# Mutating a minibinder against a Burkholderiales thioredoxin domain

The binder covered a surface of a thioredoxin domain-containing protein from Burkholderiales, formed largely by loops in which aromatic side chains lay beside acidic ones. The design was a 74-residue minibinder that faced this surface with its first and second helices. All structures and outcomes were computed, with each effect derived by comparing modelled interfaces, and none was measured.

Target sequence: MTAAPSSSSHDPGWQAICLCAEWCGVCREWEGVFETLSRSFPQVRFDWVDVEDEADALGELDIETFPTLLVAHGDRACFFGAVEPSSTQVSRLLDRLLADPHARRSESTEGHLLLHRLRASVLPKR

Starting binder sequence: DSEEEFIRYFLSRFNQYREFIEYFKKKIKEIIKLIKSEGGDDENREKARKFRRKFRRFKRKHDNEFLRFLKRLQ

A model of the two together, with the target as the first chain:
């Protein structure tokens, strides 16, 4: 059964990673809202990363504004930046990214490198 | 309107800075305890250096934001 079964991977998945810190009060309030929001986007894998717990994976990259969101489609970092801790605003962002998965210049070099490091060492492998 | 949004934004950023300072104070006390009890081994020295660099970067960003806020008050 070794023909060419690799064709089933042509629809890369979506992932939204929230970068936050427990010492930040906004983050503590946002965590539950972020989890609830995930139920409205079942096609998107939602992950939560505490930047203090995972400082080694971040390396020299500073996340100084919270919350910060990293959204990926397959191996592409489609968005990397600070977001308002608002279900409405983050839903709009996700709707926009999902509607145009091959958008031209939303990619981030820093986001791409971070995504790779997080998947390699922090986030559950699939 | 827009002035109210700016003040709210600044207060949010100022509050995050205060929370970081409280976290920093706790973490530096922990590092100092480790160094006193176990000596300055290489692992503890590296932890202290990494934490110091993070603090300097965080403080620099917030100082710049505070300066912009102060200028706007005039």
């Amino acid at each position: 059964m070794t023909a060419a079964p690799s064709s089933s991977s042509h629809d890369p998945g979506w992932q939204a990673i929230c970068l936050c810190a427990e010492w930040c009060g906004v983050c503590r309030e946002w965590e539950g809202v972020f989890e609830t929001l995930s139920r409205s986007f079942p096609q998107v894998r939602f992950d939560w990363v505490d930047v203090e717990d995972e400082a080694d994976a971040l390396g020299e990259l500073d996340i100084e504004t919270f919350p910060t969101l990293l959204v990926a489609h397959g191996d592409r970092a489609c968005f990397f930046g600070a977001v308002e801790p608002s279900s409405t605003q983050v839903s709009r962002l996700l709707d926009r990214l999902l509607a145009d998965p091959h958008a031209r210049r939303s990619e981030s070099t820093e986001g791409h490198l971070l995504l790779h490091r997080l998947r390699a060492s922090v986030l559950p492998k699939r | 309107d827009s002035e109210e949004e700016f003040i709210r934004y600044f207060l949010s950023r100022f509050n995050q800075y205060r929370e970081f300072i409280e976290y920093f104070k706790k973490k530096i006390k922990e590092i100092i305890k480790l160094i006193k009890s176990e000596g300055g081994d290489d692992e503890n020295r590296e932890k202290a250096r990494k934490f110091r660099r993070k603090f300097r970067r965080f403080k620099r960003k917030h100082d710049n934001e505070f300066l912009r806020f102060l200028k706007r008050l005039q």

Each variant was built on the current lead, initially the starting binder, and compared with it. Mutated positions always refer to the binder.

## 1. Ser12 and Arg52

The first variant had tyrosine in place of Ser12 on helix 1 and lysine in place of Arg52 on helix 2. Neither original residue touched the target consistently. The predicted outcome for binding was an improvement, and both mutations were carried forward.

Tyr12 hydrogen-bonded to the backbone of target Phe66, and binder Gln16 gained contact with that residue, while Lys52 made no lasting contact. The longer reach of tyrosine was a plausible cause, but the mutations were not tested separately.

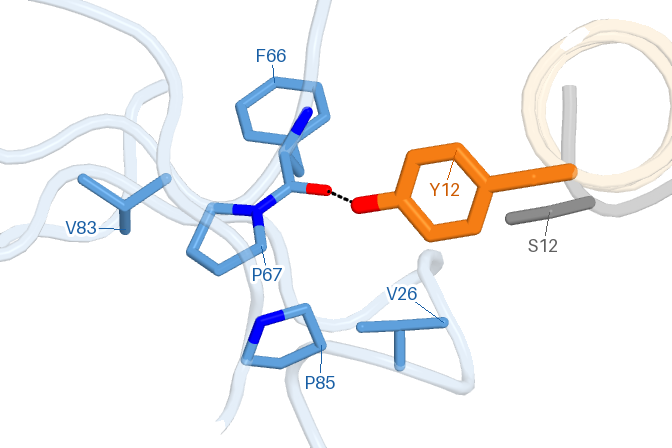
Tyrosine (orange) in place of Ser12 (gray), with target Val26, Phe66, Pro67 and Pro85 (blue). Throughout, dashed lines are the polar contacts of just the one model drawn; the discussion ignores those that don't recur across predictions.

## 2. Arg13

Tyrosine was put in place of Arg13, a helix 1 residue that lay against target Thr65 and hydrogen-bonded to it and to the Glu64 backbone. This yielded a much looser predicted binder and was discarded.

The variant could not be placed reliably on the target. A rigid, neutral ring probably could not reproduce arginine's flexible hydrogen bonding along this acidic loop.

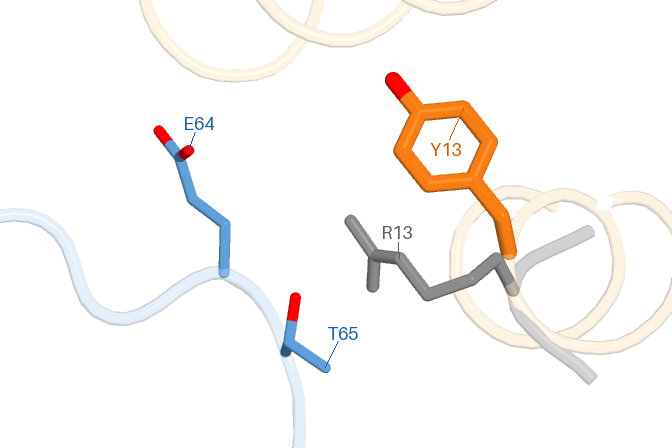
Tyrosine in place of Arg13, with target Glu64 and Thr65.

## 3. Phe20

Arginine was tried in place of Phe20, which rested on target Trp23 from helix 1. In silico, this looked like an upgrade, and it became the current lead.

Arg20 kept the Trp23 contact, formed salt bridges with target Glu52 and Asp62, and hydrogen-bonded to the Ile63 backbone. Arginine apparently suited a spot where an aromatic ring bordered acidic groups, enough to offset losses that included the bridge from binder Arg57 to target Asp62.

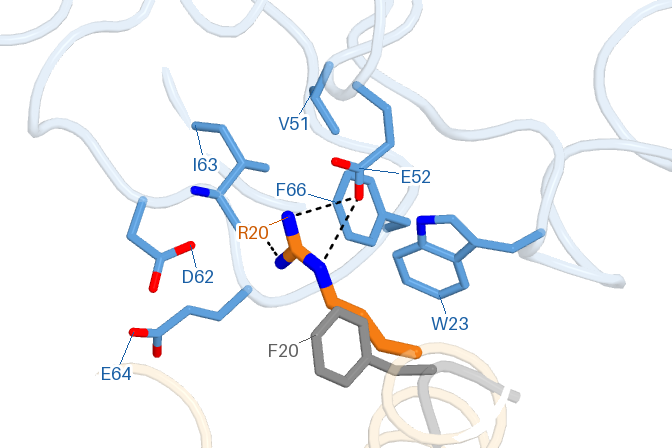
Arginine in place of Phe20, with target Trp23, Glu52, Asp62 and Ile63.

## 4. Ile31

This variant carried tyrosine in place of Ile31, a helix 1 residue with no persistent target contact. Predicted binding improved, and the mutation joined the current lead.

Tyr31 also stayed off the target. Elsewhere, binder Tyr17 hydrogen-bonded to target Glu64, Arg57 regained target Asp62, and Arg20 gave up its salt bridges while settling against target Phe66. Any benefit was presumably indirect, and the contacts did not establish its cause.

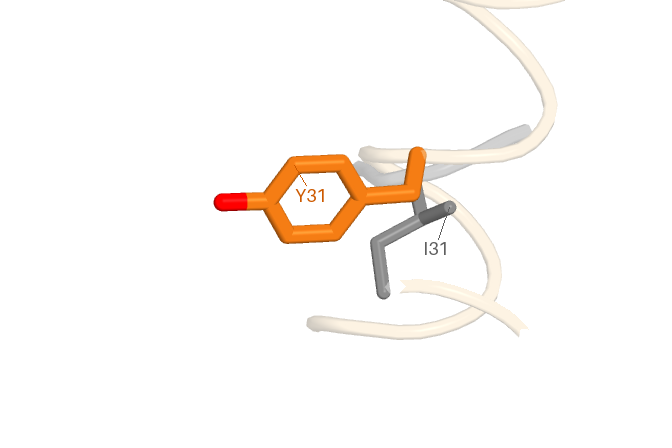
Tyrosine in place of Ile31, with no target residue near enough to be shown.

## 5. Lys54

Arginine was put in place of Lys54, which formed a salt bridge from helix 2 to target Glu52. The resulting binder was predicted to be looser and was set aside.

Arg54 kept the bridge, but the contacts just gained by binder Tyr17, Arg20 and Arg57 disappeared as other salt bridges formed. The bulkier charged group may have shifted its neighbours, although no clear cause emerged.

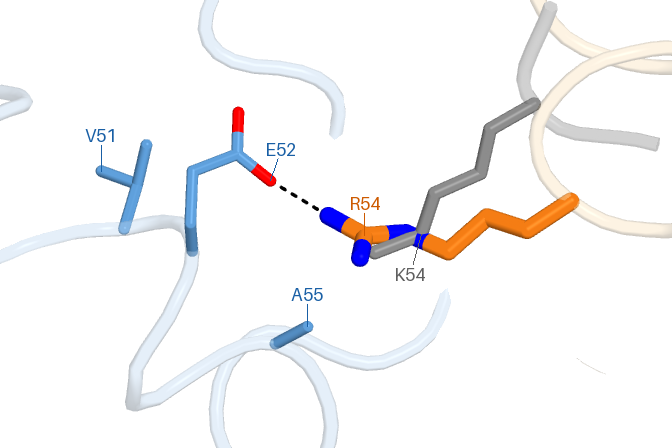
Arginine in place of Lys54, with target Val51, Glu52 and Ala55.

## 6. Gln16 and Tyr23

Helix 1 received valine in place of Gln16 and methionine in place of Tyr23. Gln16 had touched target Cys24 and Phe66 and hydrogen-bonded to the Phe66 backbone, while Tyr23 had rested on target Trp23 and Glu52. Computationally, the pair looked like a large downgrade, and neither was kept.

No dependable bound arrangement emerged. A backbone hydrogen bond and an aromatic ring had been removed together, so their contributions could not be separated here.

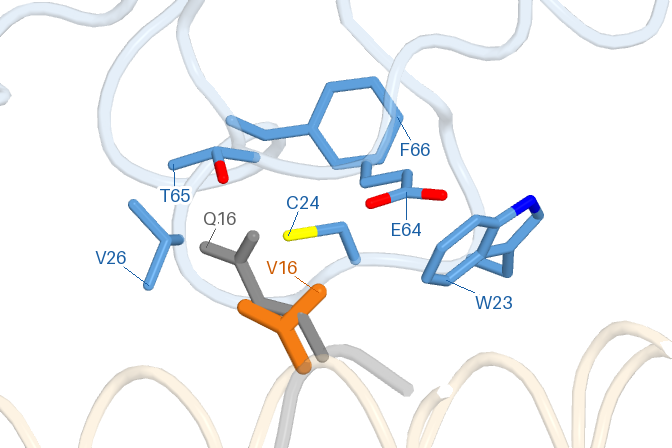
Valine in place of Gln16, with target Trp23, Cys24 and Phe66.

## 7. Gln16

Valine in place of Gln16 was then tested alone, again replacing the amide that bonded to the backbone of target Phe66. The predicted outcome was a decline, and Gln16 was retained.

Val16 touched target Trp23 and Phe66 but lost Cys24 and the hydrogen bond, which a hydrocarbon side chain cannot make. The milder loss suggested that Met23 had added to the damage in the preceding variant.

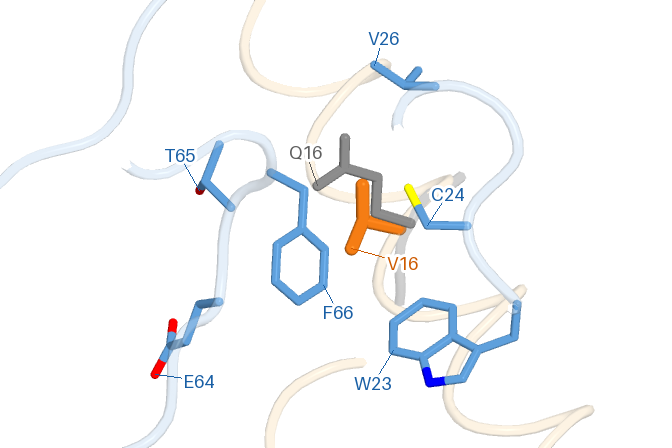
Valine in place of Gln16 as a single mutation, with target Trp23, Cys24 and Phe66.

## 8. Phe58

Threonine was put in place of Phe58, a helix 2 residue lying against target Asp62. This yielded a binder predicted to be about equivalent to the current lead, which was left unchanged.

Thr58 had no stable target contact. Binder Arg20 returned to target Glu52 and Asp62, while Lys54 lost its bridge. The ring seemed to contribute little, or the rearranged charges compensated for it.

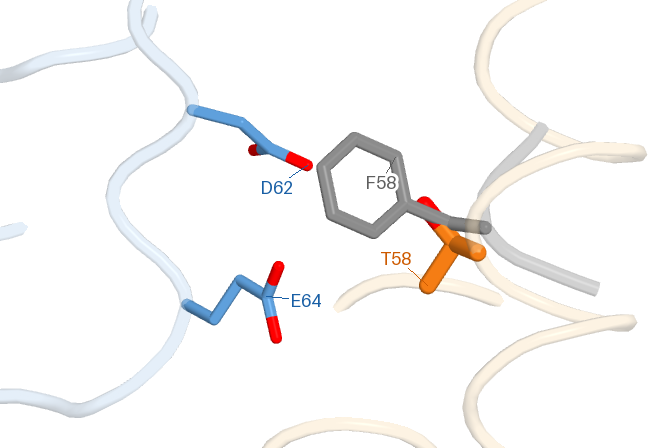
Threonine in place of Phe58, with target Asp62 and Glu64.

## 9. Tyr17

Lysine was tried in place of Tyr17, which hydrogen-bonded from helix 1 to target Glu64. In silico, this looked like a downgrade, and it was dropped.

Lys17 lay against Glu64 and formed a salt bridge with it, but binder Arg20 lost target Phe66, and Lys54 and Phe58 lost their partners. The new charge pair, possibly weakened by exposure to water, apparently did not repay those losses.

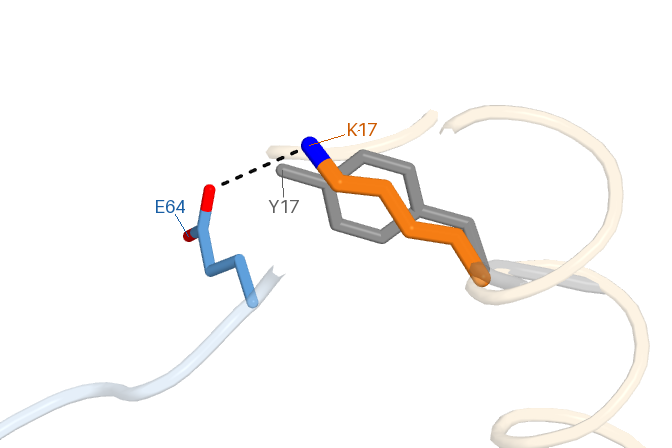
Lysine in place of Tyr17, with target Glu64.

## 10. Gln16 and Arg57

This variant combined leucine in place of Gln16, the hydrogen-bond partner of target Phe66, with histidine in place of Arg57, the salt-bridge partner of target Asp62. Predicted binding declined, and neither mutation was adopted.

Leu16, like valine, touched target Trp23 and Phe66 without the hydrogen bond. His57 offered Asp62 a hydrogen bond instead of a salt bridge, and binder Glu19 lost target Cys24 and Gly25. Either mutation could have been responsible.

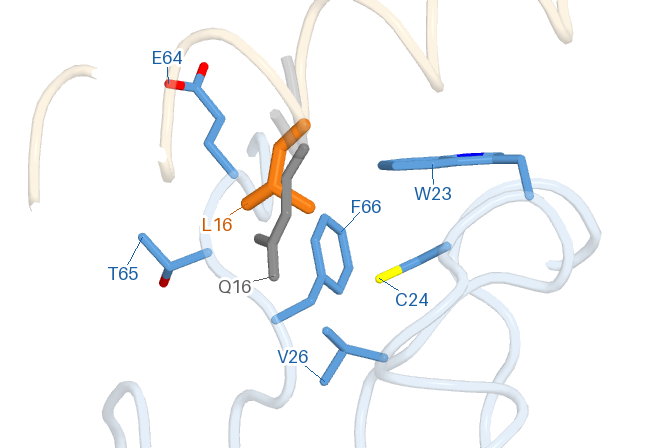
Leucine in place of Gln16, with target Trp23, Cys24 and Phe66.

## 11. Gln16 and Phe58

Tryptophan in place of Gln16 was paired with isoleucine in place of Phe58. The original residues had touched target Cys24 and Phe66, and target Asp62, respectively. The pair yielded a far looser predicted binder and was discarded.

The modelled complex was too uncertain to interpret. Since position 58 had tolerated threonine, crowding by the large Trp16 ring was the likelier cause, though it was not isolated.

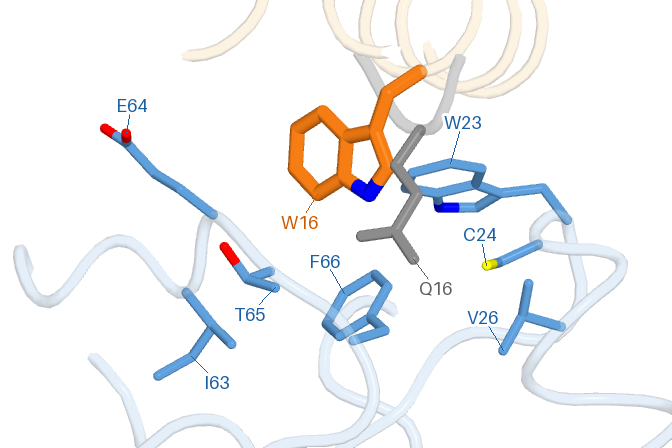
Tryptophan in place of Gln16, with target Trp23, Cys24, Thr65 and Phe66.

## 12. Tyr23

Phenylalanine was tried in place of Tyr23, whose ring lay on target Trp23 and Glu52. The computed comparison looked like a wash, and the current lead kept tyrosine.

Phe23 preserved the same contacts, suggesting that the ring did the work and the hydroxyl was dispensable.

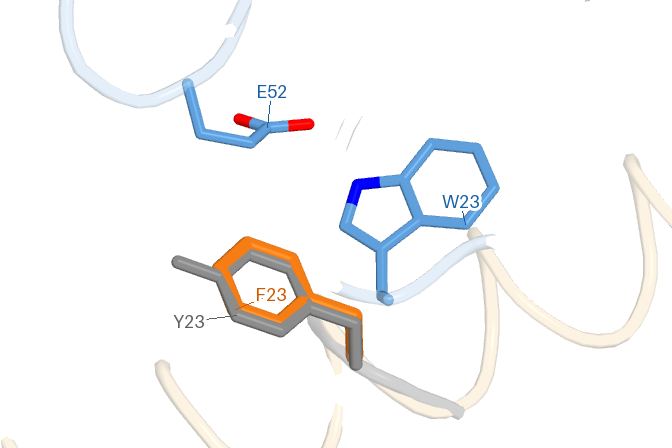
Phenylalanine in place of Tyr23, with target Trp23 and Glu52.

## 13. Tyr23

The same position, facing target Trp23 and Glu52, next received tryptophan in place of Tyr23. The predicted outcome for binding was a decline, so tyrosine stayed.

The new ring reached the same partners, but binder Tyr17 lost target Glu64, Arg20 lost Phe66, and Arg57 lost Asp62. Despite new salt bridges elsewhere, the larger ring may have seated the binder less well.

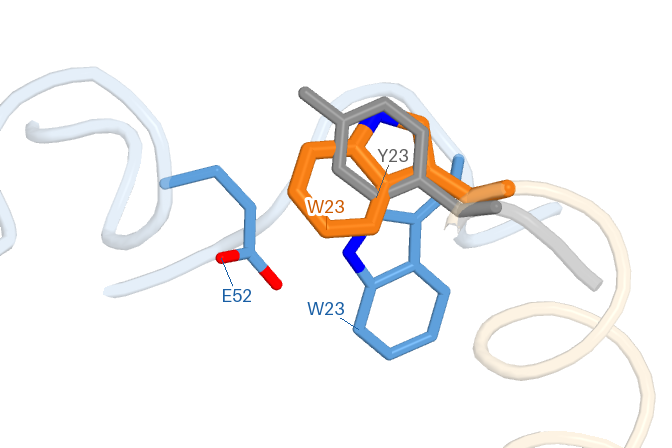
Tryptophan in place of binder Tyr23, with target Trp23 and Glu52.

## 14. Glu19

Lysine was put in place of Glu19, a helix 1 residue that touched target Trp23 and Cys24 and hydrogen-bonded to the Gly25 backbone. This yielded a looser predicted binder and was not pursued.

Lys19 kept only Trp23, and binder Tyr12 lost its target contacts. A carboxylate can accept a hydrogen bond from a backbone amide, whereas lysine cannot, which probably loosened this part of the helix.

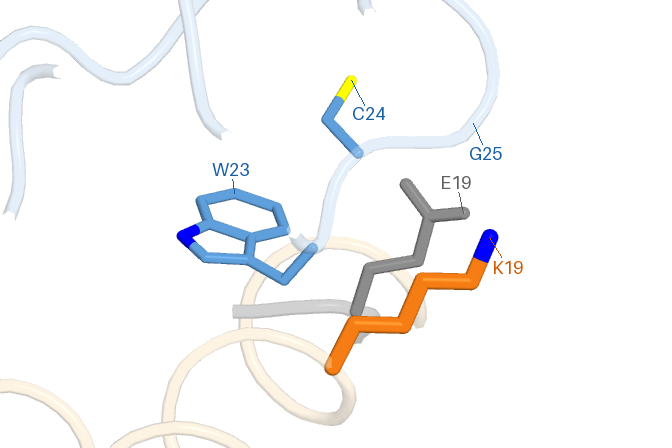
Lysine in place of Glu19, with target Trp23, Cys24 and Gly25.

## 15. Tyr12

Glutamate was tried in place of Tyr12, which in the current lead rested on target Val26 and Thr65 and bonded to the Phe66 backbone. In silico, this looked like a severe downgrade, and it was rejected.

Glu12 only grazed Val26, several contacts elsewhere vanished, and binder Glu65 sat near the like-charged target Glu64. Losing the ring and bringing a charge to a largely nonpolar patch probably both contributed.

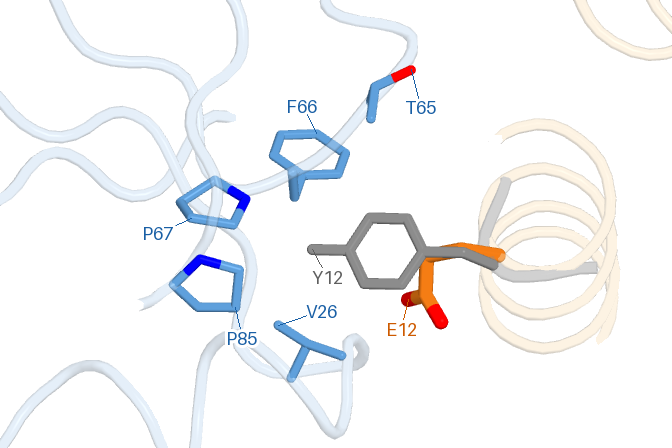
Glutamate in place of Tyr12, with target Val26, Thr65, Phe66 and Pro85.

## 16. Tyr12 and Tyr23

This variant had asparagine in place of both Tyr12 and Tyr23. The former had contacted target Val26, Thr65 and Phe66, and the latter target Trp23 and Glu52. Predicted binding declined sharply, and both tyrosines were retained.

Asn12 scarcely reached Thr65, and Asn23 kept only target Trp23. The short polar side chains probably covered too little surface, although their separate effects were unknown.

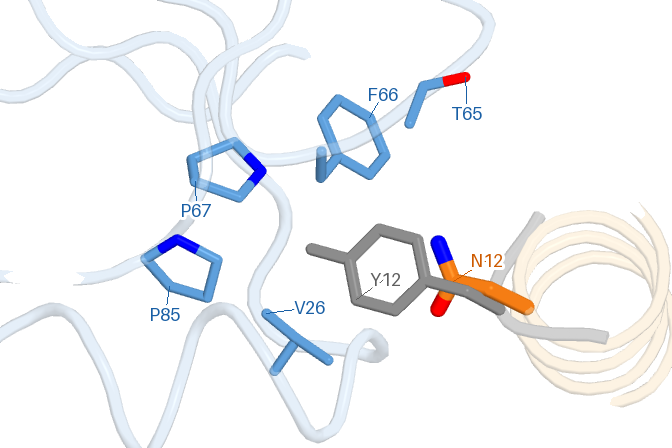
Asparagine in place of Tyr12, with target Val26, Thr65 and Phe66.

## 17. Gln16

Aspartate was put in place of Gln16, which touched target Cys24 and bonded to the Phe66 backbone. This yielded a much looser predicted binder and was discarded.

No credible binding position was found. Aspartate is shorter than glutamine and cannot donate a hydrogen bond when ionized, so it probably lost the backbone link while placing a charge against nonpolar side chains.

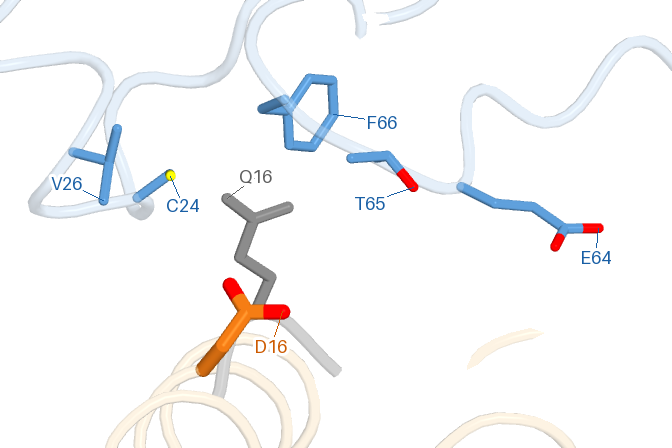
Aspartate in place of Gln16, with target Cys24, Val26, Thr65 and Phe66.

## What the target favoured

The best design was variant 4, carrying Tyr12, Arg20, Tyr31 and Lys52. It was predicted to bind far better than the starting binder, with a confidently modelled interface.

Final binder sequence: DSEEEFIRYFLYRFNQYRERIEYFKKKIKEYIKLIKSEGGDDENREKARKFKRKFRRFKRKHDNEFLRFLKRLQ

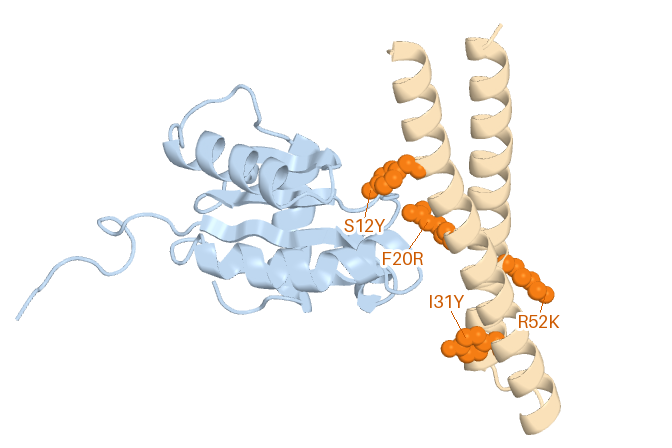
The final complex, with the target pale blue, the binder pale orange and the mutated side chains as orange spheres.

The predictions favoured an interface carried mainly by binder helix 1, combining aromatic packing with hydrogen bonds to the target backbone. They preferred Tyr12 and Gln16 at target Phe66, Arg13 at Thr65, Tyr17 at Glu64, Glu19 at Gly25, and Arg20 against Trp23, Ile63 and Phe66. Binder position 23 suited tyrosine or phenylalanine. On helix 2, Lys54, Arg57 and Lys61 met target Glu52, Asp62 and Glu64, while position 58 tolerated threonine. Tyr31 helped without a direct contact.

The predictions argued against acidic residues at binder positions 12 and 16, nonpolar replacements for Gln16, tyrosine at 13, tryptophan at 23 and arginine at 54. Although the target surface was acidic, added positive charge was favoured only at position 20, and lysine at 17 or 19 was a change to avoid.